# Fitting a helical minibinder to an exonuclease domain

How do you cover a surface that is both oily and charged? This site, on an exonuclease domain-containing protein from Onchocercidae, mixes leucines, isoleucines and valines with acidic side chains and arginines. Hiding hydrocarbon from water is generally favorable, but burying a charge without a partner is costly.

The target sequence: MLYYCVTALFLSSALKRDIIGEPFQKVQAEVHKLLSGRIVVGHSLKNDFKVLSLSHTRKMTRDTARYLPFRKLLNVSRTPSLKLLAKQLLGIDIQNGEHDSIIDARVAMRLYVLNRKQWENDVRRFGNR

The starting binder, 79 residues long: QPSSRASSVVAKIIIYSIIALLDVPDSREKEFRRLADRLAKIANKEIIKRLKKLVEEVSSMSREEGIEKAIKTLKELVQ

The predicted pose of the binder on its target:
């Protein structure tokens, strides 16, 4: 099963500016086609999908902002920031200046990979809640 | 060309996903970004097809093997 890290779509403001020079709908369609049938990993993916006016099934989405075990581990009831997850779960500081979507994508993928077995088992047993 | 622009975006998404999947070290990341920018400028259906295949190939390799395979492949595609 192939994975695409959609936190690379955090370039959405820059990519949206680039897209203005050609029909947004064509870029949207090709990105949708690329992601179709793939597990998409990222943080706060609803924002990325909203910018691209795309949807992706929850079953195929792995959003570190929505993964409940992280909230329990951090003892928080609200959606944790990626910066908080990176600091508390990986021991690294990110986003100390300008945001870098590649760094954000790498952190989200690392959090997923480290927890993949439990995460995928939870999806099979309980759905992607 | 509309398909050329869309191919540019898709190529970047794939290459950035490879960077994340392989956890490419900082010392190599700048090179990957530079190759991504260059490939995006020439991206077409065949380049995207090869990039999709590359994701599959590196997914079955060790991290170090995958990084070397990816760099070699991207350099070949840019030529």

Nothing here has been measured: both the structures and the outcomes are computed predictions.

At the start, the binder's first helix lies against target residues including Val27, Leu34 and Ile102. Its second helix forms salt bridges with the target's Asp100 and Arg106, and its third touches target Leu2. Each mutant is made from the best design so far and compared with it.

## Valine 9 to glutamate, isoleucine 13 to valine

What happens when the first helix gains a charge and trims a side chain? Predicted affinity falls. Position 9 leaves the target's Val27 for Leu11 and Leu15, neither of which can pair with a charge. Ile13 sat against target Leu9, Val31 and Leu34, whereas Val13 only grazes Leu11 and Leu34. Poorer hydrophobic packing is a likely cause.

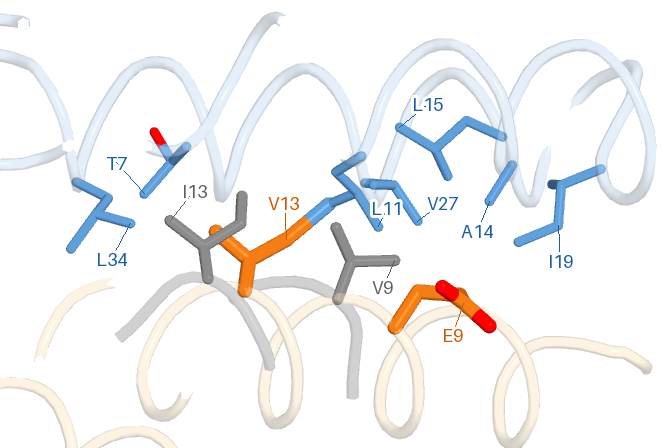
Valine 9 to glutamate and isoleucine 13 to valine, with old side chains gray, new ones orange, and target residues including Leu11, Val27 and Leu34 blue. These views use one predicted model apiece and draw its polar contacts as dashes; the description keeps to bonds found in a majority of the models.

## Alanine 6 to proline, serine 17 to phenylalanine

How does the first helix take two new rings? By the model, this mutant is far less likely to bind. Proline, which lacks an amide hydrogen, loses Ala6's backbone hydrogen bond to target Glu22. Phe17 trades serine's hydrogen bond to the target's Cys5 backbone for contact with Leu34 and Arg38. The binder shifts, and its Asp23 loses a salt bridge to target Arg106.

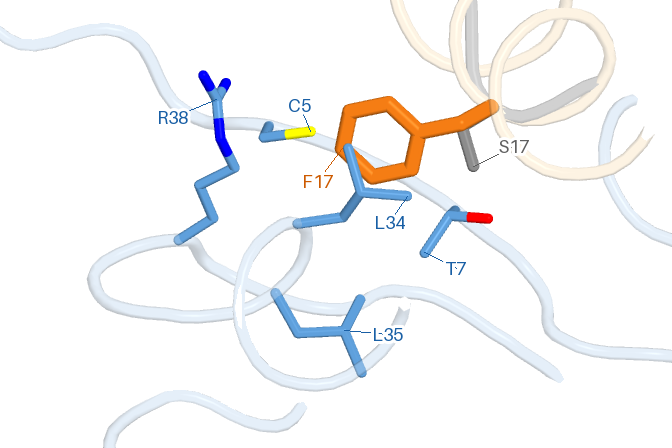
Serine 17 to phenylalanine near target Cys5, Leu34 and Arg38, with the old binder overlaid on the new pose.

## Serine 17 to asparagine, serine 59 to alanine

What comes of replacing serines in the first and third helices? The mutant scores below the starting design. Asn17 is still polar but loses the hydrogen bond to target Cys5, perhaps because it is too long. Ala59 gives up a faint contact with target Leu2, and the binder's Ile13 comes off target Val31.

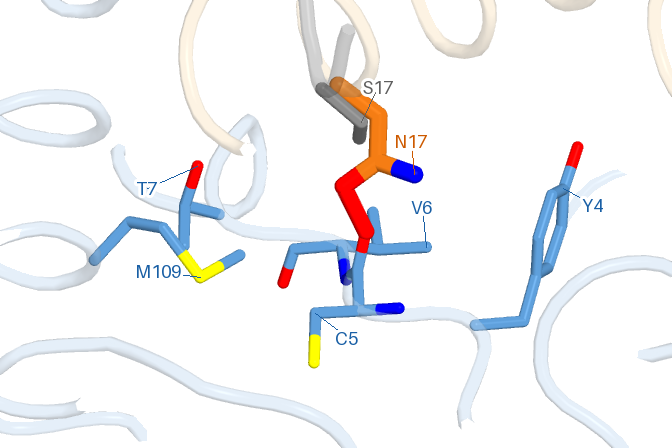
Serine 17 to asparagine beside target Tyr4, Cys5 and Thr7.

## Arginine 5 to glutamine, glutamate 56 to tyrosine

What if the first and third helices each lose a charge? Predicted affinity decreases sharply. Arg5 rested on target Glu22 and hydrogen-bonded to it through the backbone, while Gln5 merely brushes Ile19 and Val27. Tyr56 finds no lasting replacement for glutamate's contact with target Leu2. Either loss could contribute.

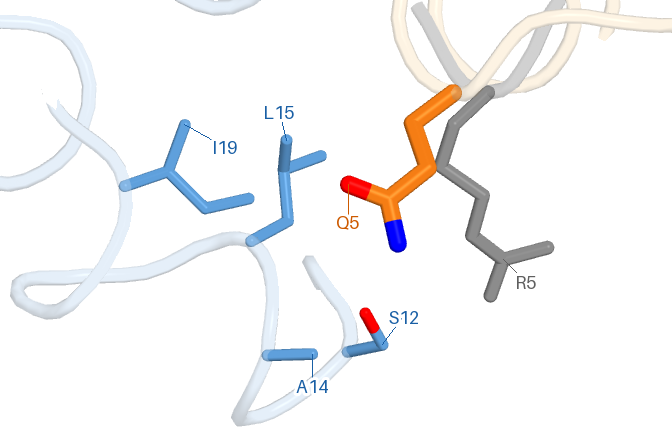
Arginine 5 to glutamine near target Leu15 and Ile19, with the old binder overlaid on the new pose.

## Isoleucine 14 to arginine, leucine 21 to phenylalanine

Do a positive charge and an aromatic ring suit the first helix? The pair is predicted to diminish binding greatly. Previously, Ile14 lay against target Leu34 and Leu21 skimmed target Met109. The model cannot place this mutant reliably, so its contacts offer no explanation.

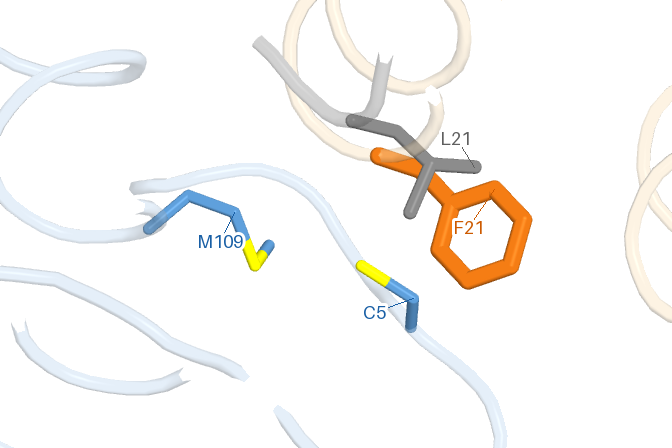
Leucine 21 to phenylalanine with target Cys5 and Met109.

## Alanine 6 to proline, glutamate 56 to valine

How does proline in the first helix fare alongside valine in the third? Predicted affinity falls. Val56 meets target Tyr4 instead of Leu2. Pro6 stays on the target's Lys26 and Val27 but loses the hydrogen bond to Glu22. Both Pro6 mutants lose that bond and shift the binder, suggesting that proline seats this end poorly.

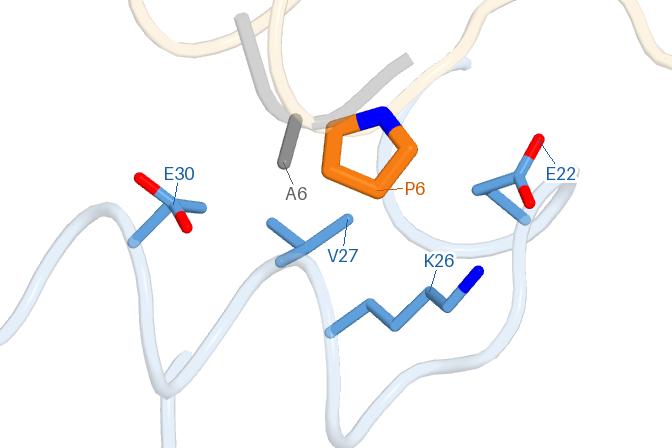
Alanine 6 to proline among target Glu22, Lys26, Val27 and Glu30.

## Tyrosine 16 to glutamate, glutamate 29 to glutamine

What does moving a negative charge from the second helix to the first do? This mutant scores far below the start. Glu16 keeps target Ile102 and hydrogen-bonds to Ser101, but loses tyrosine's contact with Leu11. Gln29 gives up the salt bridge to target Arg106. Holding a carboxylate against an oily side chain may cost more than the new bond repays.

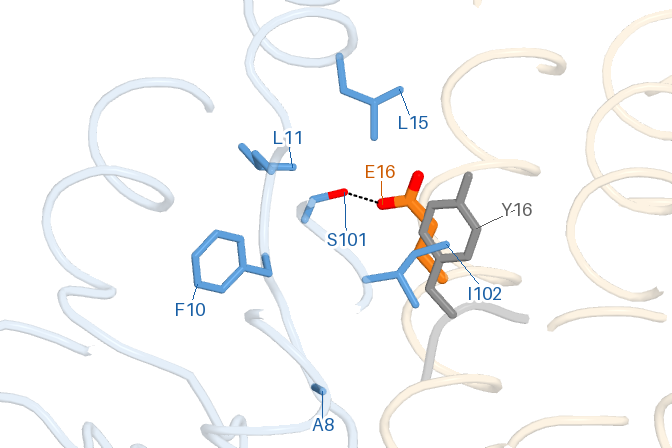
Tyrosine 16 to glutamate near target Leu11, Ser101 and Ile102.

## Valine 9 to isoleucine, valine 55 to histidine

What follows from enlarging valines in the first and third helices? Predicted affinity rises. Ile9 keeps target Val27 and also reaches Asp18, Ile19 and Pro23. Val55 hardly met the target, whereas His55 lies against its Thr7 and Arg38 and hydrogen-bonds to Thr7. Broader contact at either position could explain the gain. Both mutations carry forward into the new best design so far.

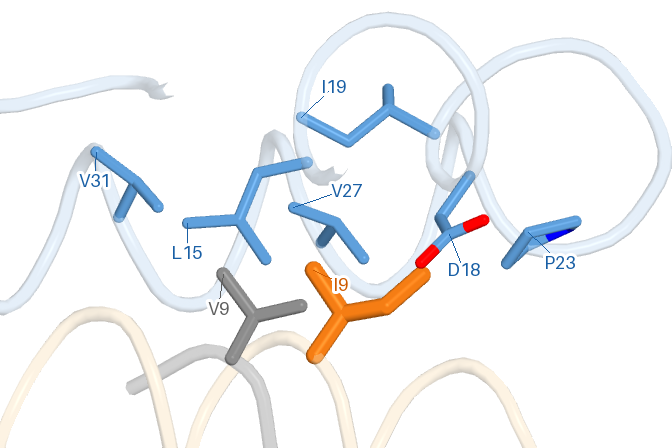
Valine 9 to isoleucine among target Asp18, Ile19, Pro23 and Val27.

## Aspartate 26 to proline, lysine 52 to isoleucine

What if nonpolar residues replace charges in the second and third helices? The model makes this mutant much less likely to bind. Two salt bridges disappear, from Asp26 to target Arg106 and from Lys52 to target Glu30. Neither replacement makes a substantial contact, so the lost charge pairing probably matters.

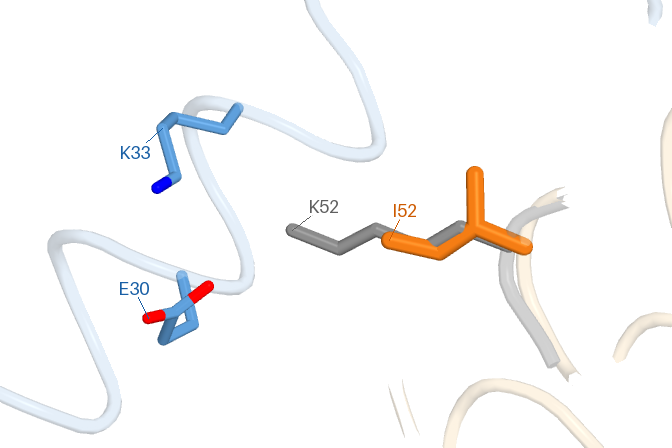
Lysine 52 to isoleucine with target Glu30 and Lys33.

## Serine 4 to asparagine, alanine 20 to tyrosine

How do larger residues in the opening loop and first helix fare? Predicted affinity falls steeply. Asn4 settles on target Glu22, where serine only grazed Lys26. Ala20 rested on target Ala105, and Tyr20 adds Cys5, Arg106, Met109 and a hydrogen bond to the Ile102 backbone. The binder shifts, however, so the ring may be pushing it out of place.

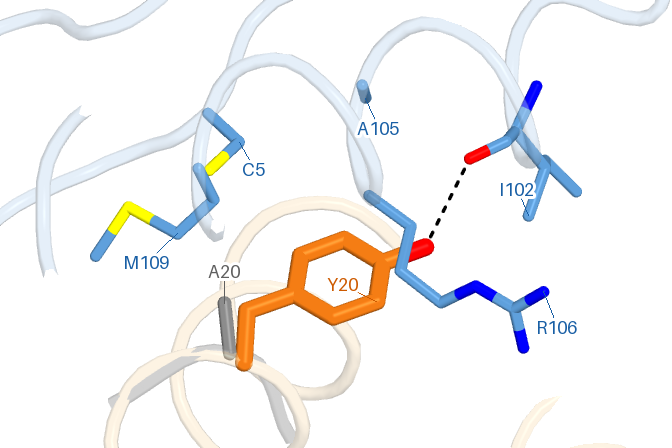
Alanine 20 to tyrosine near target Ile102, Ala105 and Met109, with the old binder overlaid on the new pose.

## Tyrosine 16 to threonine, glutamate 29 to leucine

What about a smaller residue in the first helix and an oily one in the second? Together they are predicted to boost binding, and both join the best design so far. Thr16 keeps target Ile102 but releases Leu15. Leu29 loses the salt bridge to target Arg106 and only skims Ile102, while the binder's Ile14 gains contact with target Leu34.

These contacts do not readily explain the gain. Removing a negative charge near target Asp100 might help, but the Glu16 and Gln29 mutant removed it too, so that cannot be the whole story.

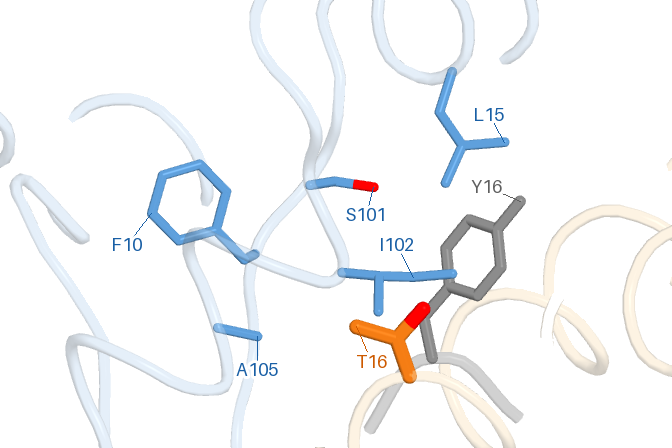
Tyrosine 16 to threonine near target Leu15, Ser101 and Ile102.

## Isoleucine 9 to glutamine, isoleucine 13 to proline

How does the first helix respond to exchanging two isoleucines? Predicted affinity decreases. Gln9 retains target Val27 but lets go of Leu15, Asp18 and Ile19. Pro13 meets target Phe10 in place of Leu11 and Leu15. Reduced hydrophobic coverage is a plausible cause, and proline may also strain the helix.

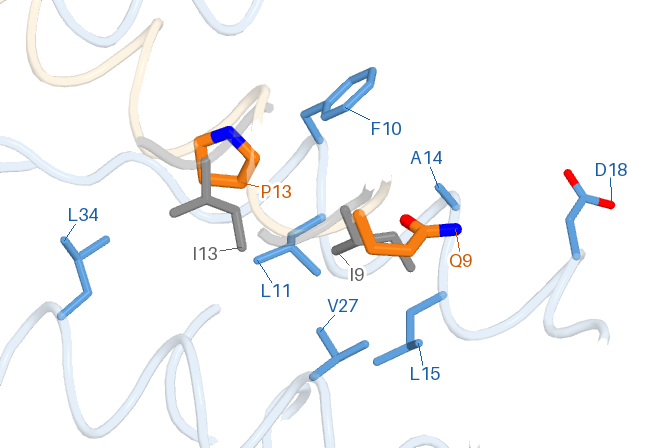
Isoleucine 9 to glutamine and isoleucine 13 to proline near target Phe10, Leu11, Leu15 and Val27.

## Leucine 22 to phenylalanine, arginine 33 to glutamine

What happens when the first helix gains a ring and the second loses a charge? The mutant scores below the best design so far. Neither residue at position 22 steadily touches the target. Gln33 stays on target Ile102, but the salt bridge to Asp100 becomes a hydrogen bond, possibly a weaker link. The binder's Ile9 also loses target Ile19 and Val27.

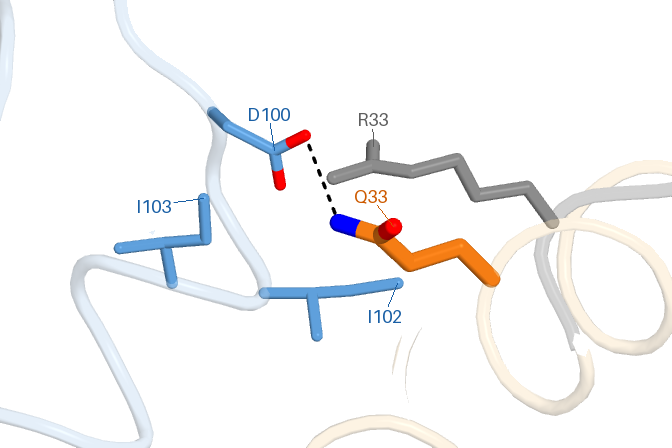
Arginine 33 to glutamine beside target Asp100, Ile102 and Ile103.

## Leucine 22 to glutamine, glutamate 56 to arginine

What do a polar residue in the first helix and a charge reversal in the third bring? Predicted affinity is about unchanged, and neither mutation is kept. Position 22 remains off the interface. Arg56 loses the salt bridge to target Arg38, which is either dispensable or perhaps offset by a new contact between binder Leu21 and target Tyr3.

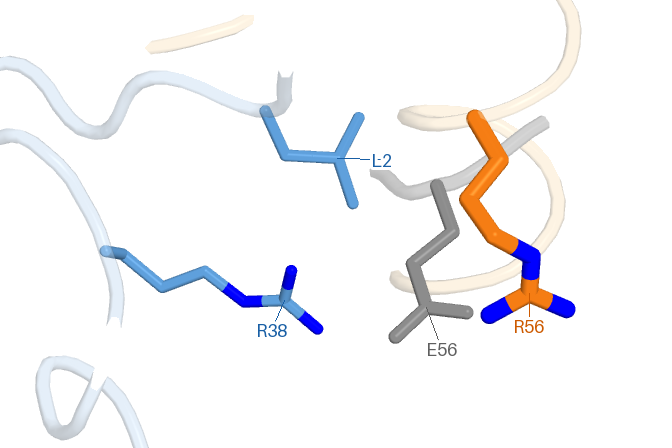
Glutamate 56 to arginine with target Leu2 and Arg38.

## Isoleucine 14 to methionine, alanine 20 to isoleucine

Do different hydrophobic shapes suit the first helix? This pair is predicted to diminish binding severely. Met14 keeps isoleucine's contact with target Leu34. Ile20 reaches beyond target Ala105 to Ile102, Arg106 and Met109, but the binder's Thr16 loses Ile102. As with tyrosine, crowding at position 20 is a reasonable suspect.

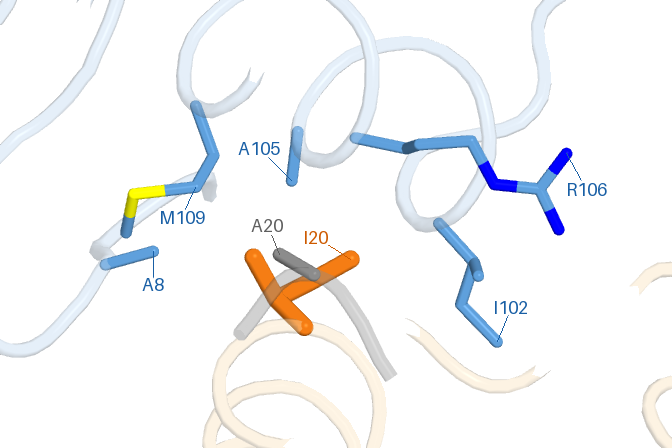
Alanine 20 to isoleucine among target Ile102, Ala105, Arg106 and Met109.

## Arginine 5 to tryptophan, isoleucine 14 to valine

What if one first-helix residue turns aromatic while another shrinks? The mutant scores about level with the best design so far and is not kept. Trp5 trades a salt bridge with target Asp18 for packing against Ile19, Phe24 and Val27, plus a backbone hydrogen bond to Glu22. Val14 keeps target Leu34. The binder shifts and its Ile9 loses target Ile19 and Val27, so gains and losses may cancel.

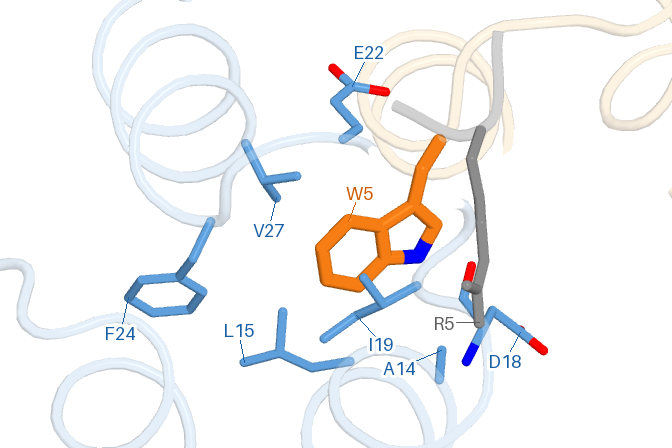
Arginine 5 to tryptophan near target Asp18, Ile19, Phe24 and Val27.

## The resulting design

The best design overall: QPSSRASSIVAKIIITSIIALLDVPDSRLKEFRRLADRLAKIANKEIIKRLKKLHEEVSSMSREEGIEKAIKTLKELVQ

It carries valine 9 to isoleucine, tyrosine 16 to threonine, glutamate 29 to leucine and valine 55 to histidine. It scores far above the start, and its interface is confidently predicted, although neither Leu29 nor His55 is among its main contacts.

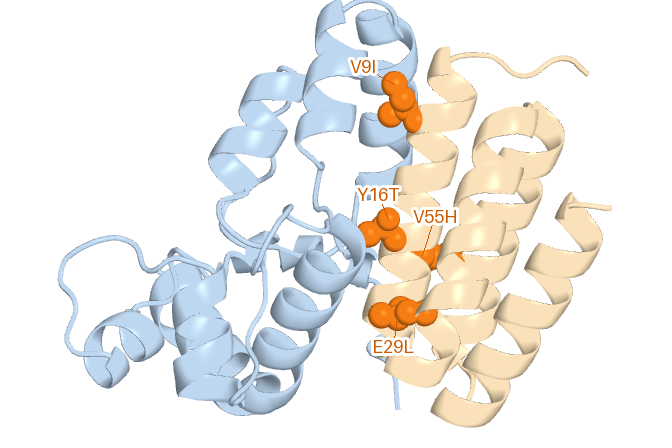
The final complex, with the target pale blue, the binder pale orange and side chains that differ from the start as orange spheres.

## What this target wants from a binder

Because mutations came in pairs, preferences at single positions are inferences. The predictions favor a first helix with an aliphatic face: Ile9 against the target's Leu15, Ile19 and Val27, Ile13 against its Leu11 and Leu15, and Ile14 against its Leu34. Farther along, they favor small side chains, with Thr16 on target Ile102, Ser17 hydrogen-bonding to the target backbone (at Ala8 in the final design), and Ala20 on target Ala105.

Around that face, the favored design pairs the binder's Arg5, Asp23, Asp26, Arg33 and Lys52 with the target's Asp18, Arg110, Arg106, Asp100 and Glu30, respectively. Salt bridges from binder positions 29 and 56 look optional, and tryptophan appears tolerated at 5.

In the binder, the predictions argue against bulk at 17 and 20, proline at 6 and 13, polar residues at 9, charge at 14 and 16, and neutralizing 26, 33 or 52. Extra contacts at one position are no guarantee of higher predicted affinity, since they can come at the expense of the fit elsewhere.